The starting design is a nanobody that sits against a bacterial nucleotidyltransferase domain-containing protein. Every structure and binding effect described here is computed, and none has been measured.

Target: MTTTAHNSQFSLPVEAVAQIQHILATHANIDKALLYGSRAMGTHRPGSDIDLTLIGNIPDDEVQQLIQELEETPLPYKFDVSCMSDIDNASLIDHIQRRGIVFYEK

Starting design: QVQLVETGGGLVQAGGSLRLSCATSGFISNVVFEGWYRQAPGKERELVASISNRGRIAYADSVKGRFTISRDNAKNTISLEMNSLKPDDTAVYYCNIFVAGGGYEENWGQGTQVTVSS

This is the structural model for those sequences.
Amino acid sequence: MTTTAHNSQFSLPVEAVAQIQHILATHANIDKALLYGSRAMGTHRPGSDIDLTLIGNIPDDEVQQLIQELEETPLPYKFDVSCMSDIDNASLIDHIQRRGIVFYEK
Amino acid sequence: QVQLVETGGGLVQAGGSLRLSCATSGFISNVVFEGWYRQAPGKERELVASISNRGRIAYADSVKGRFTISRDNAKNTISLEMNSLKPDDTAVYYCNIFVAGGGYEENWGQGTQVTVSS
């Protein structure tokens, strides 16, 4: 097994973080992405989703394109991607506010 | 600097109604959403209702169908109309904003007390 450096802030390998951030950076409409859920809290299990919410004026079809690009990577993760301004679940908004961390900023 | 001032609280019997208002002052840029929060003694502050910069509205399950959030951009205010009030709605109510650069405004106001008697 090769040794992979770990980013404890995001609960992900450094290489995975860099690859996801690179993909996000190719989308000029994304101002920021917040990581939330178990990886942001450090309580994740193997196979846990990567939960991201985006800040910016991002068309729905660009969000779908981003999801496809992330899923086409060889990374062994499932991605849950939303726009913050489109969330209509108060518990989720509250969770993101309390536990979300900046994963990417343009 | 943004200032947030909550008004409209009071004592009301169960089944009654109140309308809360939140005035915001100062320059605000990059607002993602504005919201009403409440905190009962010994409990965490919780989001009750929000309205986003795209017009999306979210309500806590406990208040759906009873509370209505609205925004008046001309007066730079947000309001919370509360109907069919229950003793469990008793709390201090706060408004706040979520901005892209910093999350919530860190300077929560004094809030406004809502007390619902049985």

Numbering runs sequentially along each chain, without an antibody scheme, and residues are the binder's unless marked as the target's. Val32 and Phe33 in CDR1 rest on target Met84, CDR2 follows the target from Ser85 to Ala90, and CDR3 reaches target Lys32 and Gln97. Framework residues meet the target's helical stretch from Ala90 to Arg98. Each variant is built on the incumbent, the best design so far, and compared with it.

## Variant 1

How would you describe the impact of Ser50Asp with Ala100Ser on binding?

Result: Strongly negative, the prediction says. Position 50 only grazes target Ile93 either way, while position 100 trades a backbone hydrogen bond to target Lys32 for a bond to target Asp31. CDR1 loses packing on target Met84 and Ile93. A charge beside hydrophobic Ile93 may be costly, but neither mutation is tested alone.

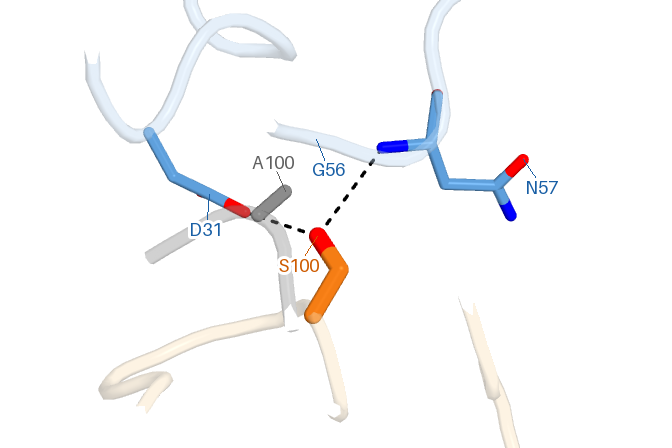
Ala100Ser near target Asp31, Gly56 and Asn57, the old binder laid onto the new pose, with the old side chain gray, the new orange and the target blue. Only one of the repeated predictions is pictured each time, with dashes for its possible hydrogen bonds; the text follows the consensus of the predictions, so the two can differ.

## Variant 2

Does Arg54Met leave binding unchanged?

Result: No, predicted binding goes down. Arg54 forms a salt bridge with target Asp86, hydrogen-bonds to the backbone of target Ile58 and packs on target Ser85. Uncharged methionine merely brushes Ser85, so the lost polar contacts probably explain the drop.

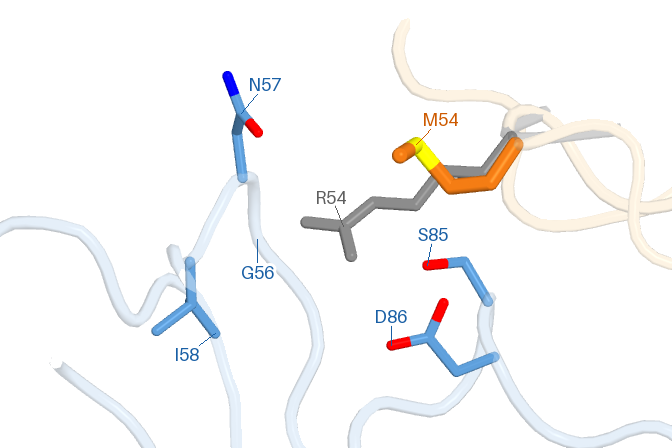
Arg54Met with target Ile58, Ser85 and Asp86.

## Variant 3

Is Gly102Arg likely to make the binder stickier?

Result: No, likely less sticky. Both residues hardly reach target Lys32, but Ala100 loses its bond to that lysine, and CDR2 loses bonds to target Ser85 and Asp86. The cost seems indirect, perhaps a shifted pose.

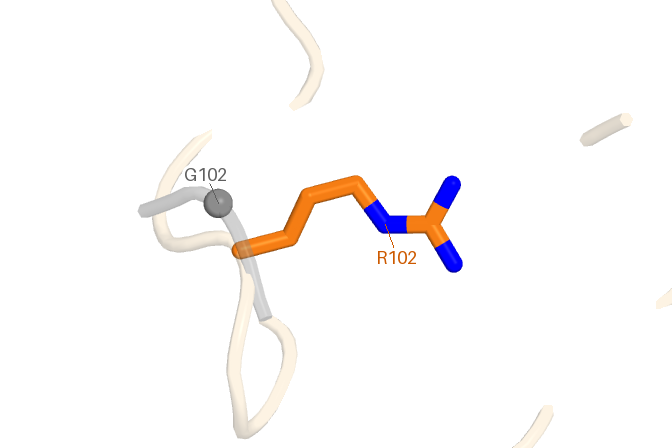
Gly102Arg, with no target residue near enough to draw.

## Variant 4

Does Gly101Arg leave the target bound more firmly?

Result: No, about as firmly in the model. The hydrogen bond to target Lys32 survives, presumably because it uses the binder's backbone, which both residues supply.

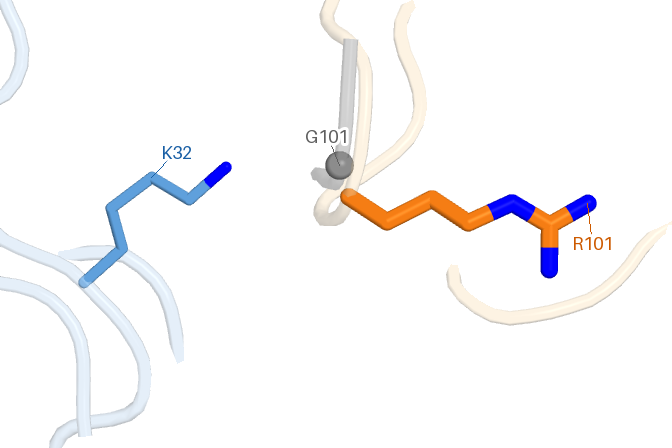
Gly101Arg with target Lys32.

## Variant 5

How would you describe the impact of Phe33Ile?

Result: Positive for binding, most likely, and this becomes the incumbent. Isoleucine keeps the packing on target Met84 and Ile93, and Phe98 gains contact with target Ile55. The smaller branched side chain may let these hydrophobic surfaces settle together.

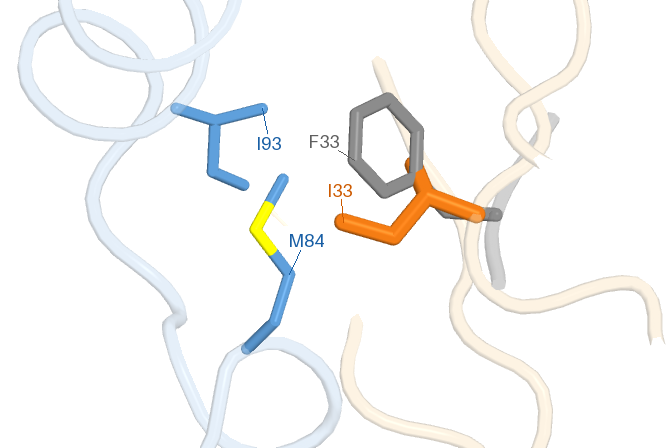
Phe33Ile with target Met84 and Ile93.

## Variant 6

Do Ser50Arg, Ser52Ile, Ile57Val and Ala58Ile leave binding unchanged?

Result: No, predicted binding falls sharply, and no reliable pose emerges. In the incumbent, Ser52 hydrogen-bonds to the backbone of target Ser85, and Ala58 lies against target Asp88, Asn89 and Ala90. Losing the hydroxyl or adding bulk could each be responsible.

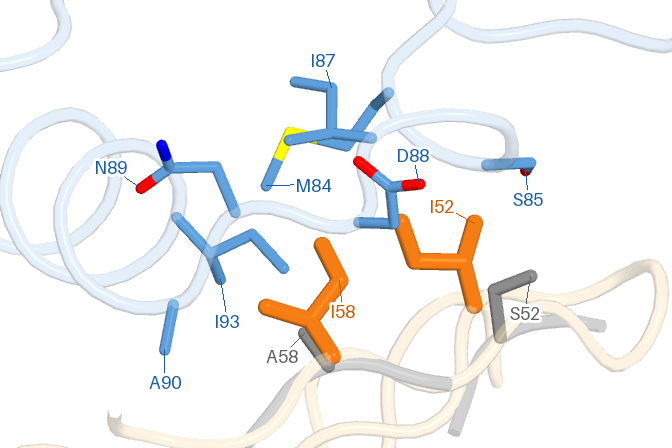
Ala58Ile and Ser52Ile laid onto the earlier pose, near target Ser85, Asp88 and Ala90.

## Variant 7

Are Ala58Leu, Tyr59Phe, Phe98Leu and Gly101Ser likely to make the binder stickier?

Result: No, likely far less sticky, with the binder's placement uncertain. Position 58 grows again, while position 98 gives up the ring that packs on target Leu34, Ile55 and Met84. The other two positions have only marginal contacts in the incumbent.

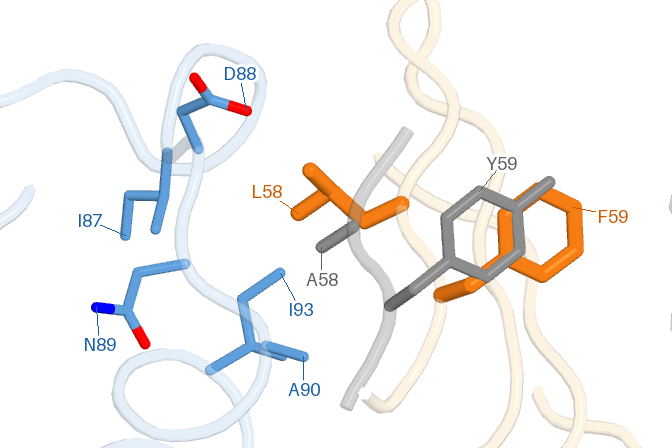
Ala58Leu and Tyr59Phe near target Asp88, Asn89 and Ala90.

## Variant 8

Do Ala58Lys and Phe98Leu leave the target bound more firmly?

Result: No, far less firmly by prediction, and without a trustworthy pose. Lysine might seem a partner for target Asp88, but may not fit where alanine does. The missing ring at 98 could equally be to blame.

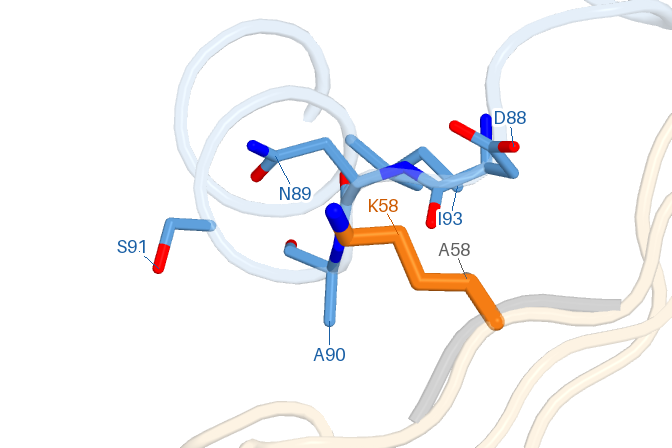
Ala58Lys laid onto the earlier pose, beside target Asp88, Asn89 and Ala90.

## Variant 9

How would you describe the impact of Asn53Lys, Ala58Tyr, Ala100Asp and Gly101Ile?

Result: Strongly negative for binding, most likely, with no dependable pose. The incumbent's bonds from Asn53 to target Ser85 and from Ala100 to target Lys32 are both at stake. Phe98 is intact this time, which adds to the suspicion of crowding at 58 without proving it.

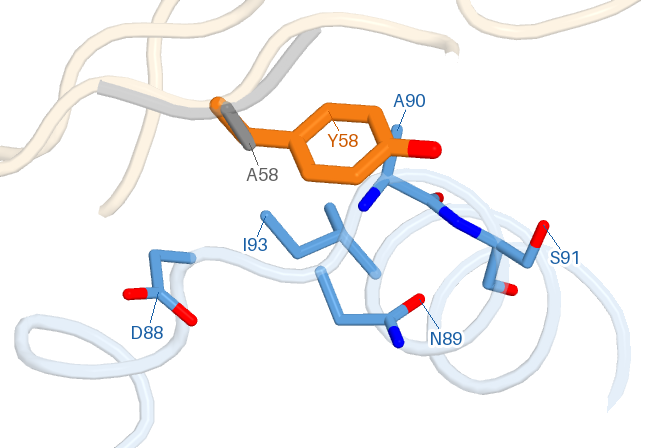
Ala58Tyr laid onto the earlier pose, near target Asp88, Ala90 and Ile93.

## Variant 10

Does Gly102Asp leave binding unchanged?

Result: Yes, essentially unchanged in the prediction. Like glycine, aspartate only skims target Lys32, so the opposite charges form no salt bridge.

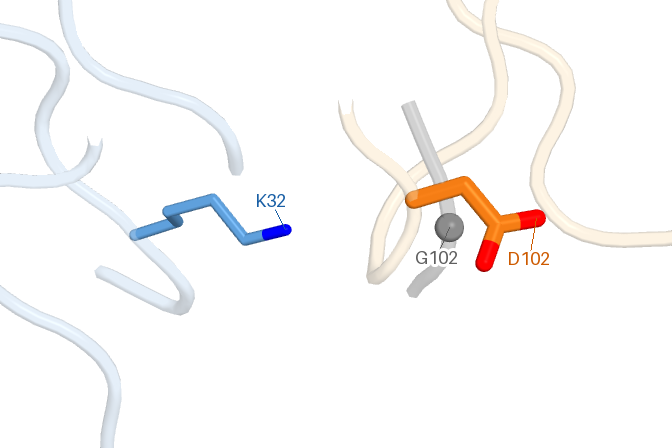
Gly102Asp with target Lys32.

## Variant 11

Is Asn53Asp likely to make the binder stickier?

Result: No, likely unchanged. The two side chains are similar in shape and both can accept a hydrogen bond, which fits the preserved bond to target Ser85.

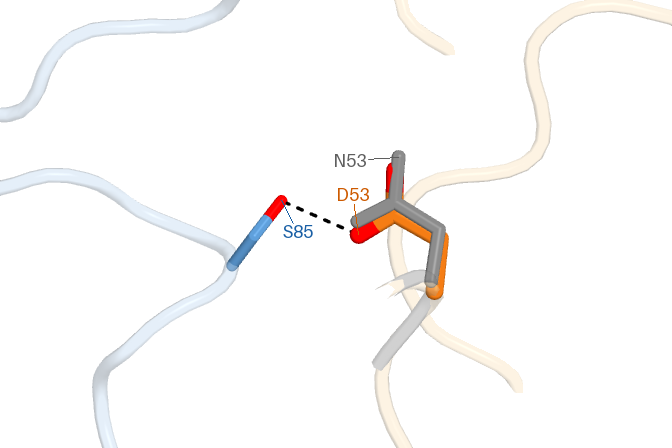
Asn53Asp with target Ser85.

## Variant 12

Do Gly103Arg and Tyr104Phe leave the target bound more firmly?

Result: No, the computed hold is about the same. Phenylalanine packs on target Gln97 as tyrosine does, suggesting the hydroxyl is dispensable here. Arginine adds only a glancing contact with target Val102, and Phe98 slips off target Leu34.

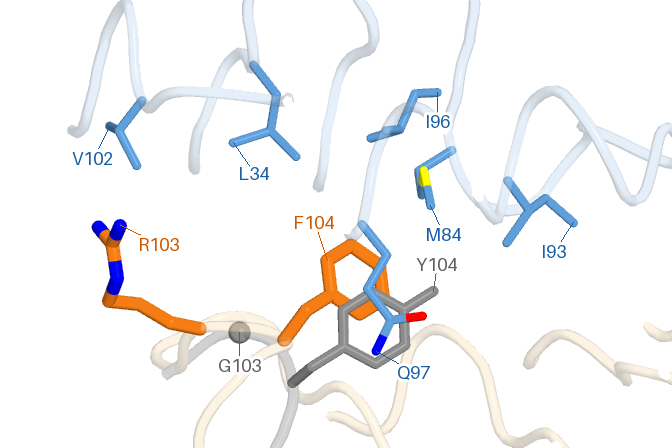
Tyr104Phe and Gly103Arg near target Leu34, Gln97 and Val102.

## Variant 13

How would you describe the impact of Ile33Leu, Arg54Asn, Arg56Asp and Ala58Ile?

Result: Strongly negative for predicted binding, and the pose is unresolved. Both arginines that pair with target Asp86 are gone, one replaced by an acid that could repel it. Position 58 is also enlarged, so the causes cannot be separated.

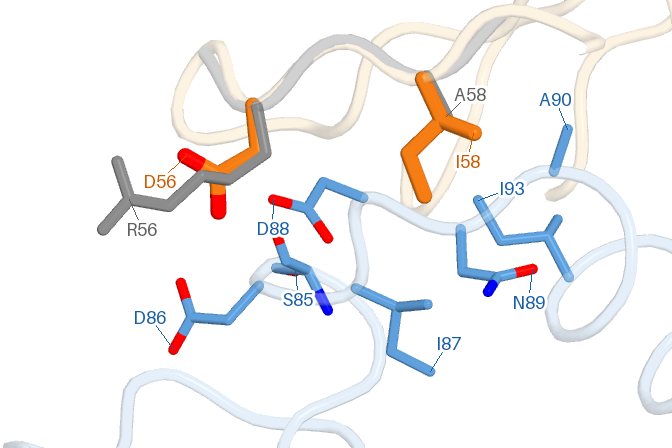
Ala58Ile and Arg56Asp laid onto the earlier pose, near target Asp86, Asp88 and Ala90.

## Variant 14

Does Glu106Gln leave binding unchanged?

Result: Yes, the model finds little difference. Neither residue makes lasting contact with the target, so removing the charge apparently matters little.

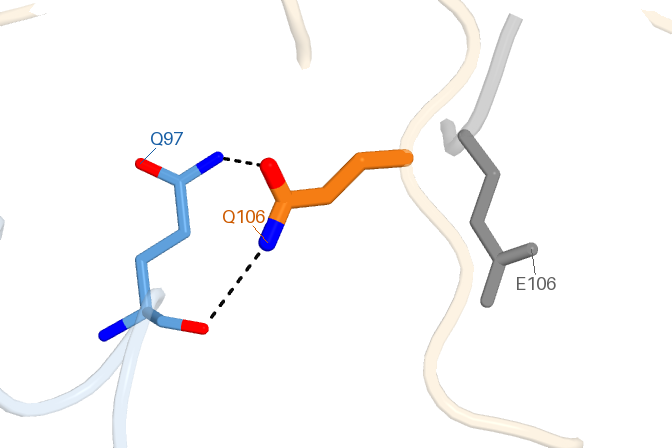
Glu106Gln with target Gln97.

## Variant 15

Are Arg56Lys, Val99Ser, Gly102Asp and Glu106Gln likely to make the binder stickier?

Result: Yes, likely stickier, and all four pass into the new incumbent. Lys56 gives up the salt bridge to target Asp86 but packs on both it and target Asp88. Gln106 now hydrogen-bonds to the backbone of target Gln97, and Gly103 gains backbone bonds to target Lys32 and Glu105.

Ser99 has no steady contact, and Asp102 sits near the like charge of target Glu105. The Asp102 and Gln106 mutations are each neutral alone, so the gain may reflect a CDR3 rearrangement that no single mutation can claim.

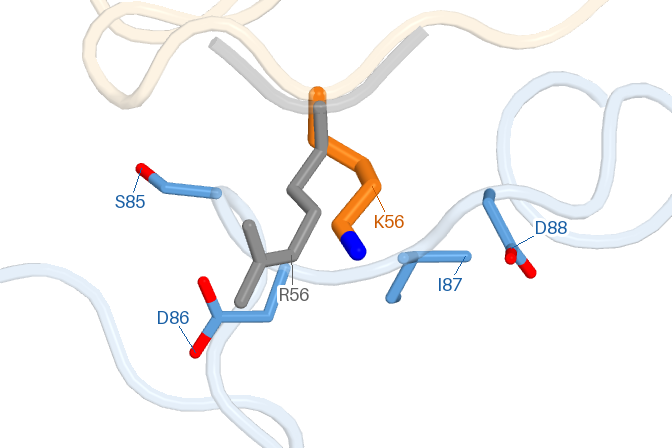
Arg56Lys with target Ser85, Asp86 and Asp88.

## Variant 16

Do Arg54Tyr and Phe98Leu leave the target bound more firmly?

Result: No, much less firmly, as modelled. Tyrosine finds a hydrogen bond to target Asn57 but loses arginine's links to target Asp86 and Ile58. Leucine keeps target Met84 but no longer reaches target Ile55 or Gln97. Both losses plausibly contribute.

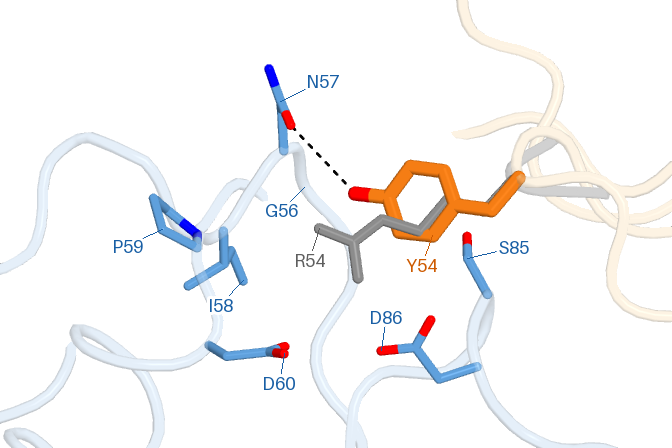
Arg54Tyr with target Asn57, Ile58, Ser85 and Asp86.

## Variant 17

How would you describe the impact of Lys56Arg, Ile57Leu, Phe98Tyr and Asp102Pro?

Result: Negligible for binding, most likely, so the incumbent stays. Arg56 packs on target Asp86 alone, Leu57 stays peripheral, and Tyr98 retains only target Ile55. Proline removes the like charge near target Glu105, which may offset the lost packing.

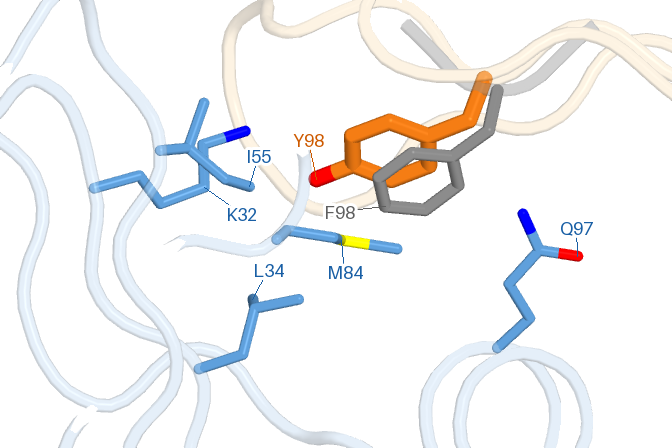
Phe98Tyr with target Leu34, Ile55, Met84 and Gln97.

## Variant 18

Do Asn53Asp and Tyr104Val leave binding unchanged?

Result: No, predicted binding goes up, and both are kept. Asp53 preserves the bond to target Ser85. Valine loses tyrosine's contacts with target Gly100 but still packs on target Leu34 and Val102, while a backbone bond to target Lys32 passes from Gly103 to Ala100. Since Asn53Asp is neutral on an earlier incumbent, a better fit for compact valine is the likelier cause, though it is never tested alone.

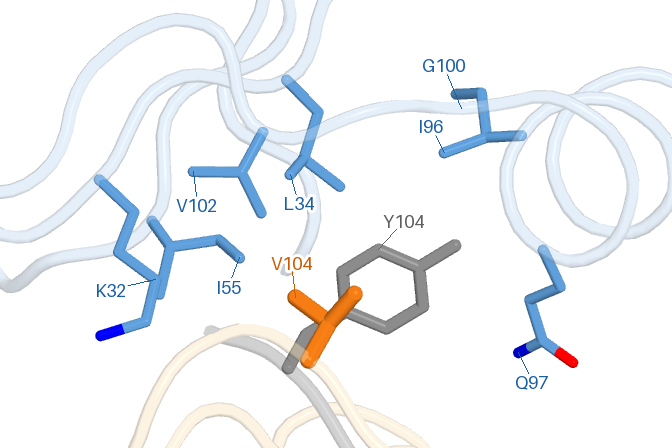
Tyr104Val with target Leu34, Gly100 and Val102.

## What the target wants

Variant 18 is the best design overall, with a confidently modelled interface and predicted binding far better than the start. It carries Phe33Ile, Asn53Asp, Arg56Lys, Val99Ser, Gly102Asp, Tyr104Val and Glu106Gln.

Final design: QVQLVETGGGLVQAGGSLRLSCATSGFISNVVIEGWYRQAPGKERELVASISDRGKIAYADSVKGRFTISRDNAKNTISLEMNSLKPDDTAVYYCNIFSAGDGVEQNWGQGTQVTVSS

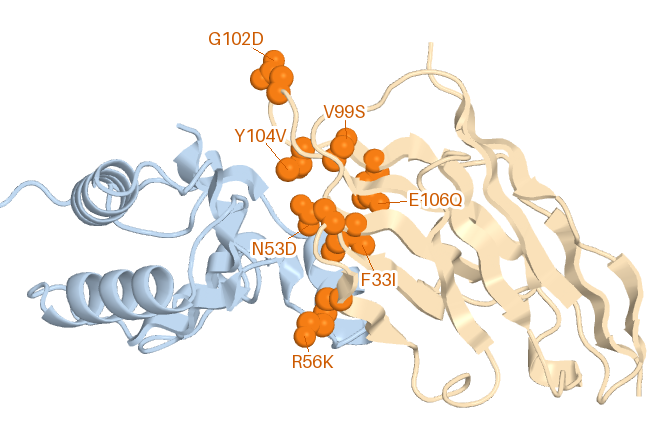
The final complex, target pale blue and binder pale orange, with side chains that differ from the start as orange spheres.

The predictions favor well-fitted hydrophobic side chains: isoleucine at 33 against target Met84 and Ile93, an aromatic ring at 98 near target Leu34, Ile55 and Met84, and probably valine at 104 against target Leu34 and Val102. In CDR2 they favor arginine at 54 for target Asp86, lysine or arginine at 56, and small polar residues at 52 and 53 for target Ser85. CDR3 holds target Lys32 and Glu105 through its backbone, while framework Leu47 and Arg45 stay against the target's helix in the final model.

The predictions disfavor replacing Arg54 or putting arginine at 102. They also warn against enlarging Ala58, placing leucine at 98, or changing Ser50 or Ala100, although those mutations appear only alongside others.